# Editing a nanobody against purine nucleoside phosphorylase

Our target was purine nucleoside phosphorylase: MQKILISRCLLGQRVRYDGGAHGPYDLLQRWQDEGRVVPVCPEVEGGLPTPRPPAEIPGGQGLQVLEGQARVMTDGGEDVTTAFVAGARLALELVRHHGIAVAVLKARSPSCGNEEAYDGTFTGTRIPGEGVTAALLRQAGVRVFNETQLEAAQACLAALEADDLL

Our starting binder was this nanobody: QVQLQESGGGLVQAGGSLRLSCAASGNISSINYMGWYRQAPGKEREFVAGIIGGETYYADSVKGRFTISRDNAKNTVYLQMNSLKPEDTAVYYCAAFDLDEVEFYWGQGTQVTVSS

The site centred on a helical stretch of the target, where nonpolar V85, A86, L90 and L94 lay among T82, R89, E93, H97 and H98. Nearby were the target's R8, E45 and strand residues V38 and P39. The nanobody approached mainly through its CDR2 and CDR3 loops.

Numbering is sequential along each chain and follows no antibody scheme. Keep in mind that every structure and change in binding here was computed, and none was measured.

## 1. S30→N/I52→T

The first mutant, S30→N/I52→T, was predicted to be severely damaging. In the parent sequence, meaning the best design so far, CDR2's I52 rested against target A86, R89 and L90, while CDR1's S30 grazed target H97. The mutant could not be placed reliably, so lost hydrophobic packing was only a plausible explanation.

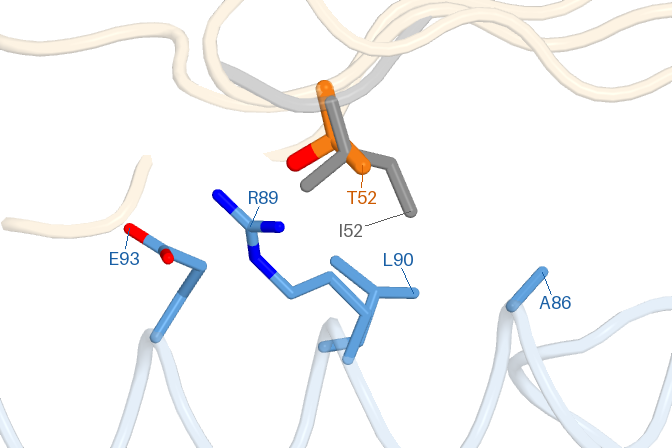
I52→T laid onto the earlier pose, with the old side chain gray, the new one orange and target A86, R89, L90 and E93 blue. The close-ups each come from a single predicted structure, whose polar contacts are dashed; the discussion ignores those that don't recur across predictions.

## 2. I52→T/E55→G

Within CDR2, I52→T/E55→G was predicted to be damaging. The nanobody adopted a different pose, where T52 only brushed target T82 and G55 lacked glutamate's light contact with target R89. Threonine may have been too small and polar to replace isoleucine, though it was never tested alone.

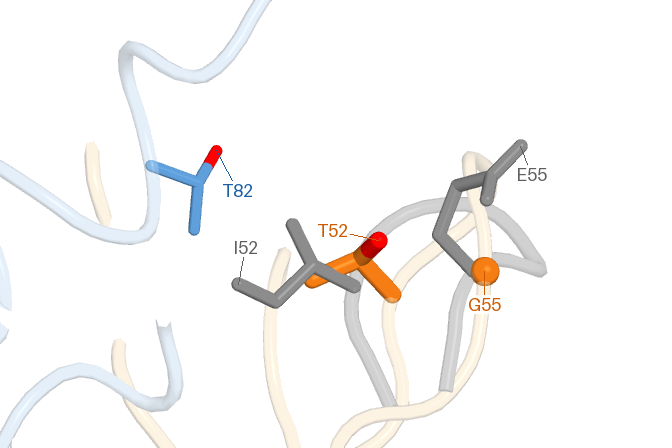
I52→T/E55→G near target T82, with the old binder laid onto the new pose.

## 3. Y57→F/F97→Y

Y57→F/F97→Y was predicted to be advantageous and became the parent sequence. Without its hydroxyl, the CDR2 ring at 57 kept target T82, V85 and A86 and added R89. With a new hydroxyl, the CDR3 ring at 97 hydrogen-bonded to target E45 while still lying against E45, L90 and L94. Binder D100 also gained packing against target H97. Either edit could have supplied the benefit.

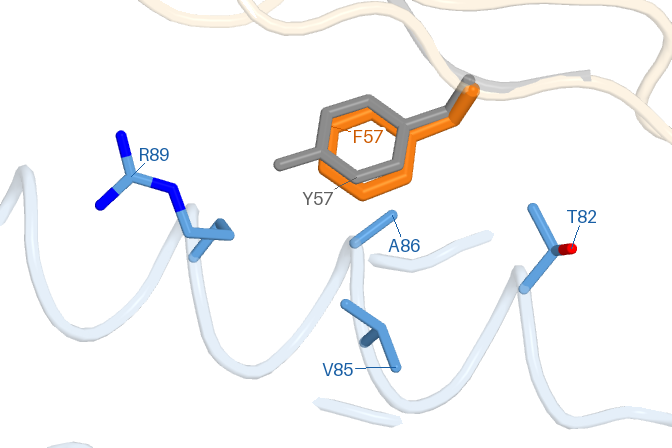
Y57→F with target T82, V85, A86 and R89.

## 4. N32→S

In CDR1, N32→S was predicted to be advantageous, and it was carried forward. Asparagine had both pressed against target E93 and hydrogen-bonded to it; serine kept just the bond. Binder I52 also lost its packing against target A86. Perhaps the shorter side chain bonded with less crowding, but the contacts alone did not explain the gain.

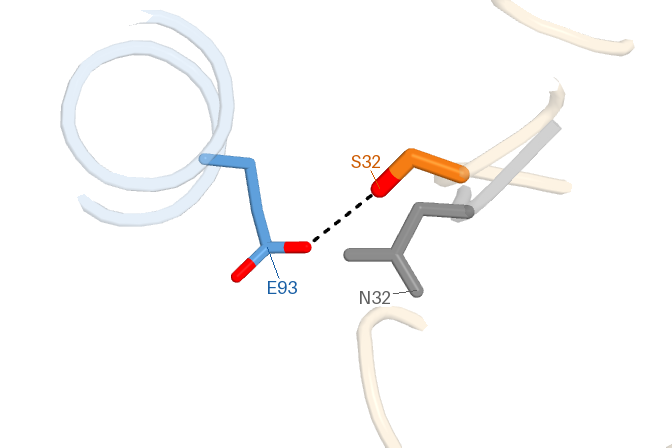
N32→S beside target E93.

## 5. I52→R

I52→R was predicted to be strongly damaging. Arginine formed a salt bridge with target E93 and a hydrogen bond to the backbone of A86, but left L90 and brought positive charge close to R89. Binder F57 also lost target V85 and R89. Repulsion and lost packing probably outweighed the new polar bonds.

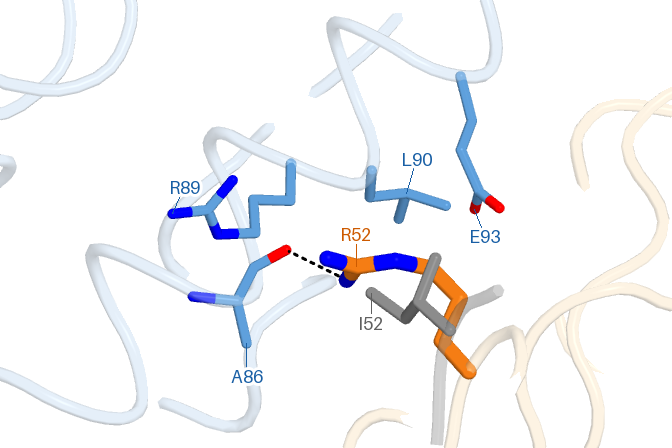
I52→R among target A86, R89, L90 and E93.

## 6. I52→W/V102→Y

For I52→W/V102→Y, the predicted effect was highly damaging. W52 kept target R89 and E93 but lost L90, and binder E55 lost its salt bridge to R89. In CDR3, Y102 added target H98 and a backbone hydrogen bond to R8, while framework F47 and D60 gained target T82 and R71, respectively. Tryptophan may have been too bulky, although neither edit was isolated.

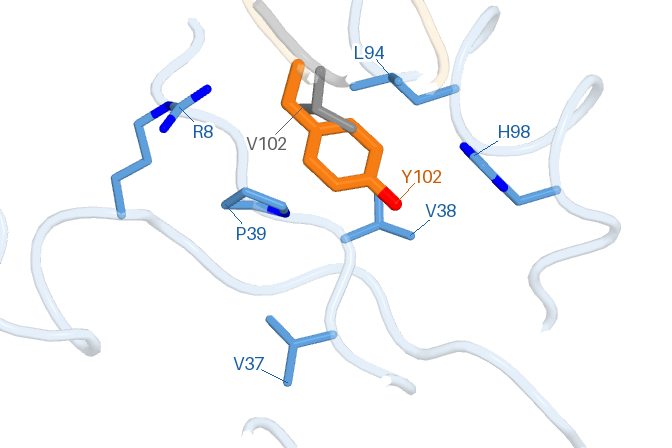
V102→Y with target R8, V38, P39, L94 and H98.

## 7. I28→T/G53→S

I28→T/G53→S was predicted to be tolerated, with little change, so the parent sequence stayed. Neither residue at CDR1 position 28 engaged the target consistently. In CDR2, serine gave position 53 a hydrogen bond to target E93, without evident benefit.

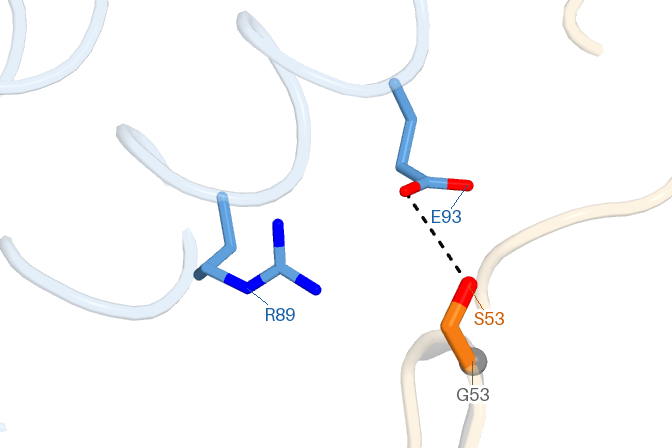
G53→S near target R89 and E93.

## 8. I28→T

Taken alone, I28→T was predicted to be neutral and was not kept. With no lasting target contact before or after, this position seemed indifferent to the added polarity.

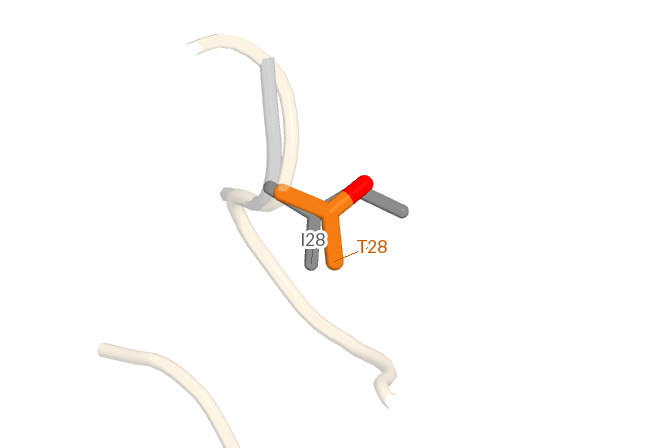
I28→T, with no target residue close enough to draw.

## 9. E55→D/F57→W

The CDR2 mutant E55→D/F57→W was predicted to be very damaging. Glutamate had formed a salt bridge with target R89, which the shorter aspartate scarcely reached. Tryptophan kept target T82 and A86 but lost V85 and R89, although binder Y33 gained packing against target L90. Both edits thus withdrew from R89, a possible cause of the decline.

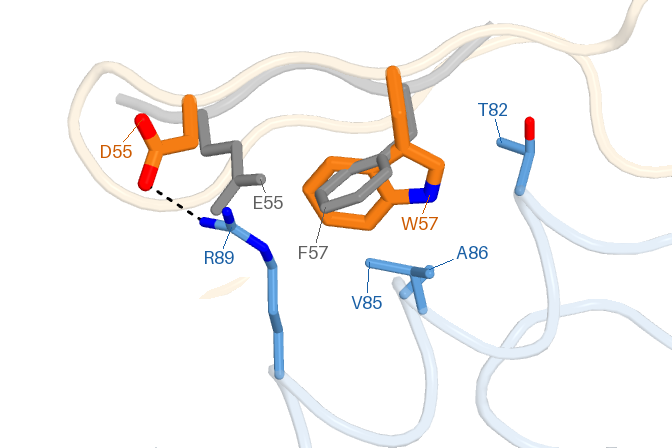
E55→D/F57→W with target T82, V85, A86 and R89.

## 10. Y97→W/L99→Y

In CDR3, Y97→W/L99→Y was predicted to be severely damaging. Y97 had bonded to target E45, while L99 had nestled against target E93, L94 and H97, with a backbone hydrogen bond to H98. No dependable pose emerged for the mutant; the larger side chains may not have fitted.

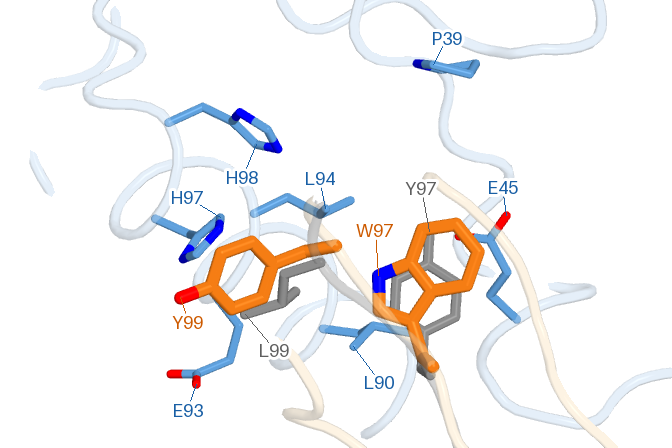
Y97→W/L99→Y laid onto the earlier pose, near target E45, L90, E93, L94, H97 and H98.

## 11. G53→S

G53→S by itself was predicted to be tolerated, without gain, and was set aside. Serine again hydrogen-bonded to target E93, where glycine had made no stable contact. Such a bond may merely repay the cost of displacing water.

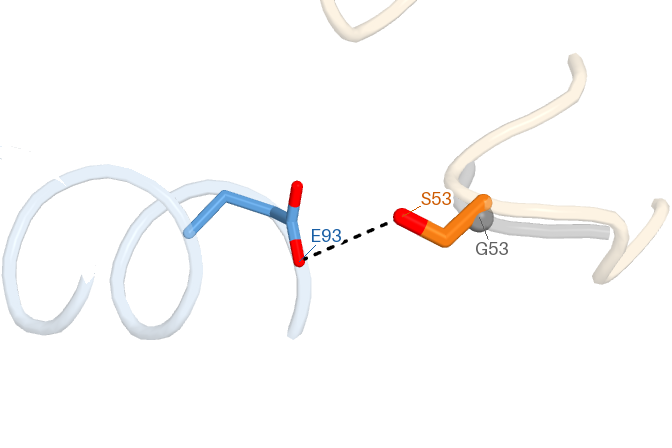
G53→S beside target E93.

## 12. S30→R/Y58→N

The prediction for S30→R/Y58→N was a damaging change. Before and after, CDR1 position 30 only skimmed target H97, and CDR2 position 58 only skimmed target T82. These contacts left the loss unexplained.

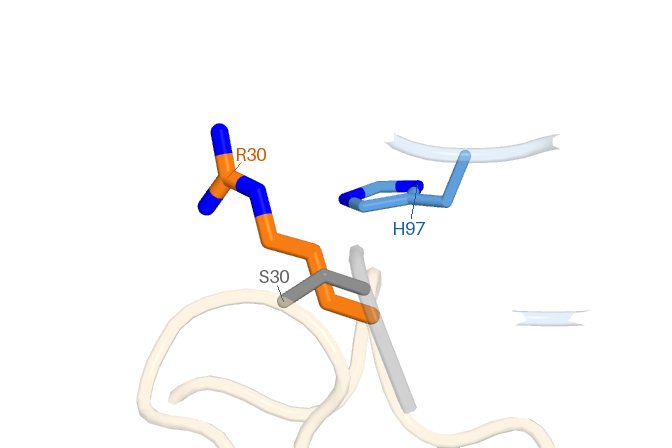
S30→R near target H97.

## 13. V102→I

V102→I was predicted to leave binding about the same and was not adopted. Isoleucine stayed against target V38 and P39, lost L94 and gained a backbone hydrogen bond to R8. Those changes may have offset each other.

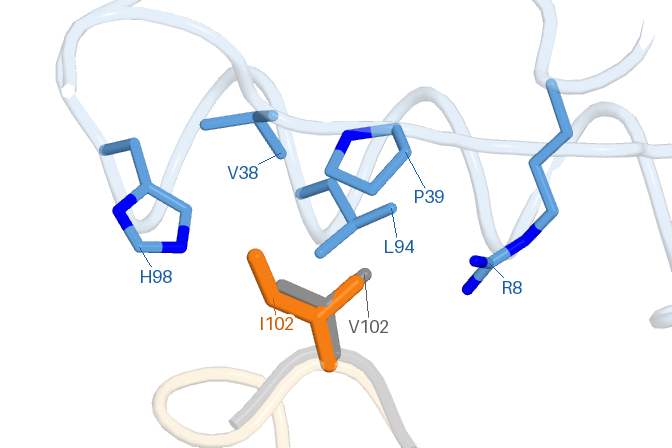
V102→I with target R8, V38, P39, L94 and H98.

## 14. Y58→A/Y97→V

Y58→A/Y97→V was predicted to be heavily damaging, leaving no trustworthy pose. Y58 had hardly met target T82, whereas Y97 had covered target E45, L90 and L94. Valine offers neither tyrosine's reach nor its hydroxyl, making position 97 the likelier culprit, though the earlier mutant involving 58 had also suffered.

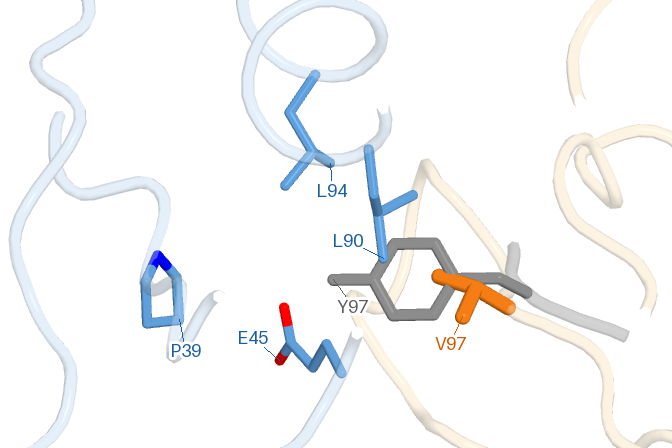
Y97→V with target P39, E45, L90 and L94.

## 15. Y33→A/V102→P

Y33→A/V102→P was predicted to be advantageous, and both edits entered the parent sequence. CDR1 position 33 touched target L90 only lightly, before and after. Proline kept target P39 and L94, gave up V38 and gained a backbone hydrogen bond to R8. Elsewhere, binder I52 traded target E93 for A86, and binder D100 lost packing against target H97. Proline might have stiffened CDR3, or alanine might have let neighbouring residues settle.

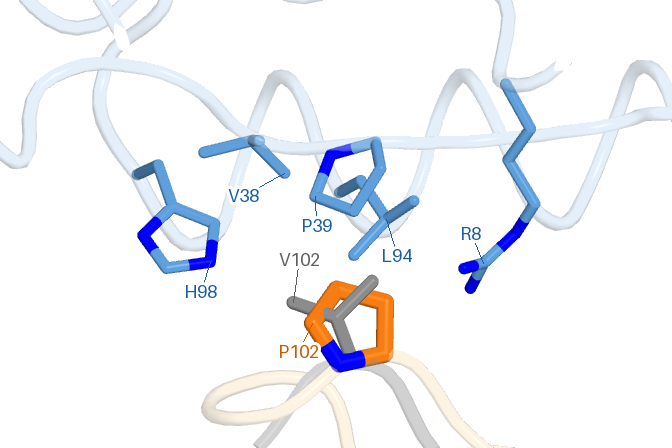
V102→P with target R8, V38, P39, L94 and H98.

## 16. Y97→K/F104→N

Y97→K/F104→N was predicted to be strongly damaging. Both CDR3 rings had leaned on target E45, and without them the nanobody had no reliable placement. Lysine could in principle pair with that glutamate, but charge apparently could not replace the aromatic packing.

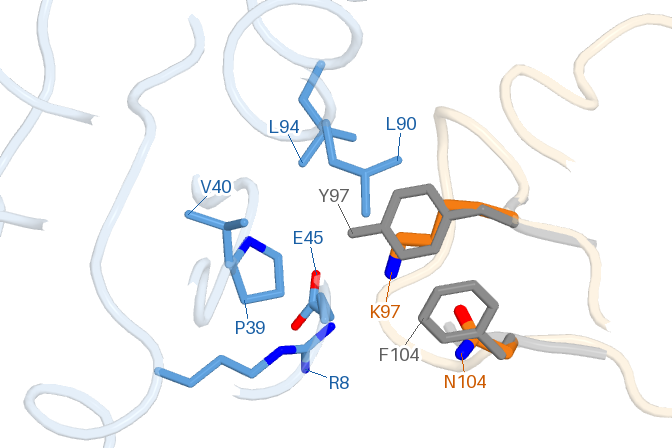
Y97→K/F104→N laid onto the earlier pose, near target R8, P39, V40, E45, L90 and L94.

## 17. G53→S/P102→V

G53→S/P102→V was predicted to be tolerated, with no real change, and the parent sequence stood. S53 bonded to target E93, which binder I52 also contacted again. Valine recovered target V38 and kept the backbone bond to R8. Since G53→S alone had been neutral, proline looked dispensable, pointing indirectly to Y33→A for the earlier gain.

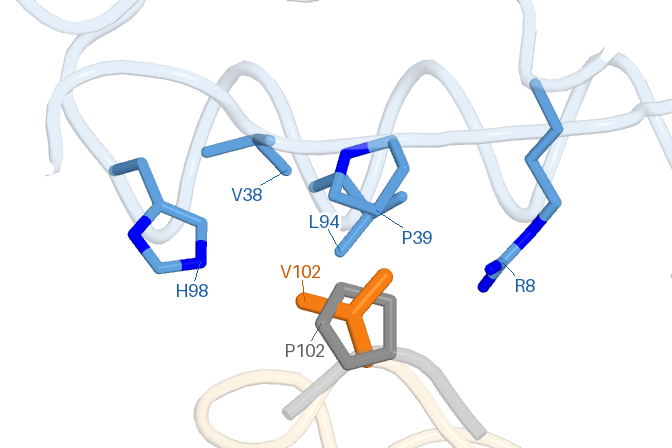
P102→V with target R8, V38, P39, L94 and H98.

## What this target wanted

The best design overall was mutant 15: QVQLQESGGGLVQAGGSLRLSCAASGNISSISAMGWYRQAPGKEREFVAGIIGGETFYADSVKGRFTISRDNAKNTVYLQMNSLKPEDTAVYYCAAYDLDEPEFYWGQGTQVTVSS

It carried N32→S/Y33→A/Y57→F/F97→Y/V102→P and was predicted to bind far better than the starting nanobody.

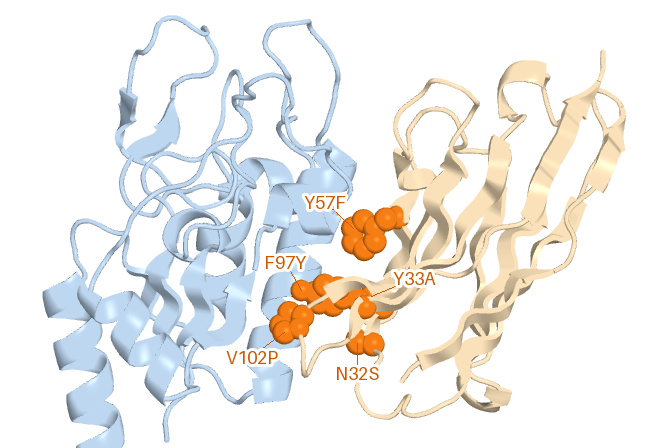
The final complex, with the target pale blue, the binder pale orange and side chains that differ from the start as orange spheres.

So what did the predictions favor? They favored snug hydrophobic packing along the target helix, edged with hydrogen bonds. In CDR2, that meant isoleucine at 52 against target A86, R89 and L90, and phenylalanine at 57 across target T82, V85, A86 and R89. In CDR3, it meant tyrosine at 97, bonding to target E45 while covering L90 and L94, supported by binder L99 and F104. In CDR1, a small serine at 32 bonding to target E93 was the only edit advantageous when tried alone. Binder position 102 accepted valine, isoleucine or proline against target P39.

The predictions argued against putting arginine at 52, beside target R89. With less certainty, because the edits came in pairs, they also disfavored threonine at 52, tryptophan at 52, 57 or 97, and removing the ring at 97. Extra polar bonds did not rescue mutants that gave up packing against target L90.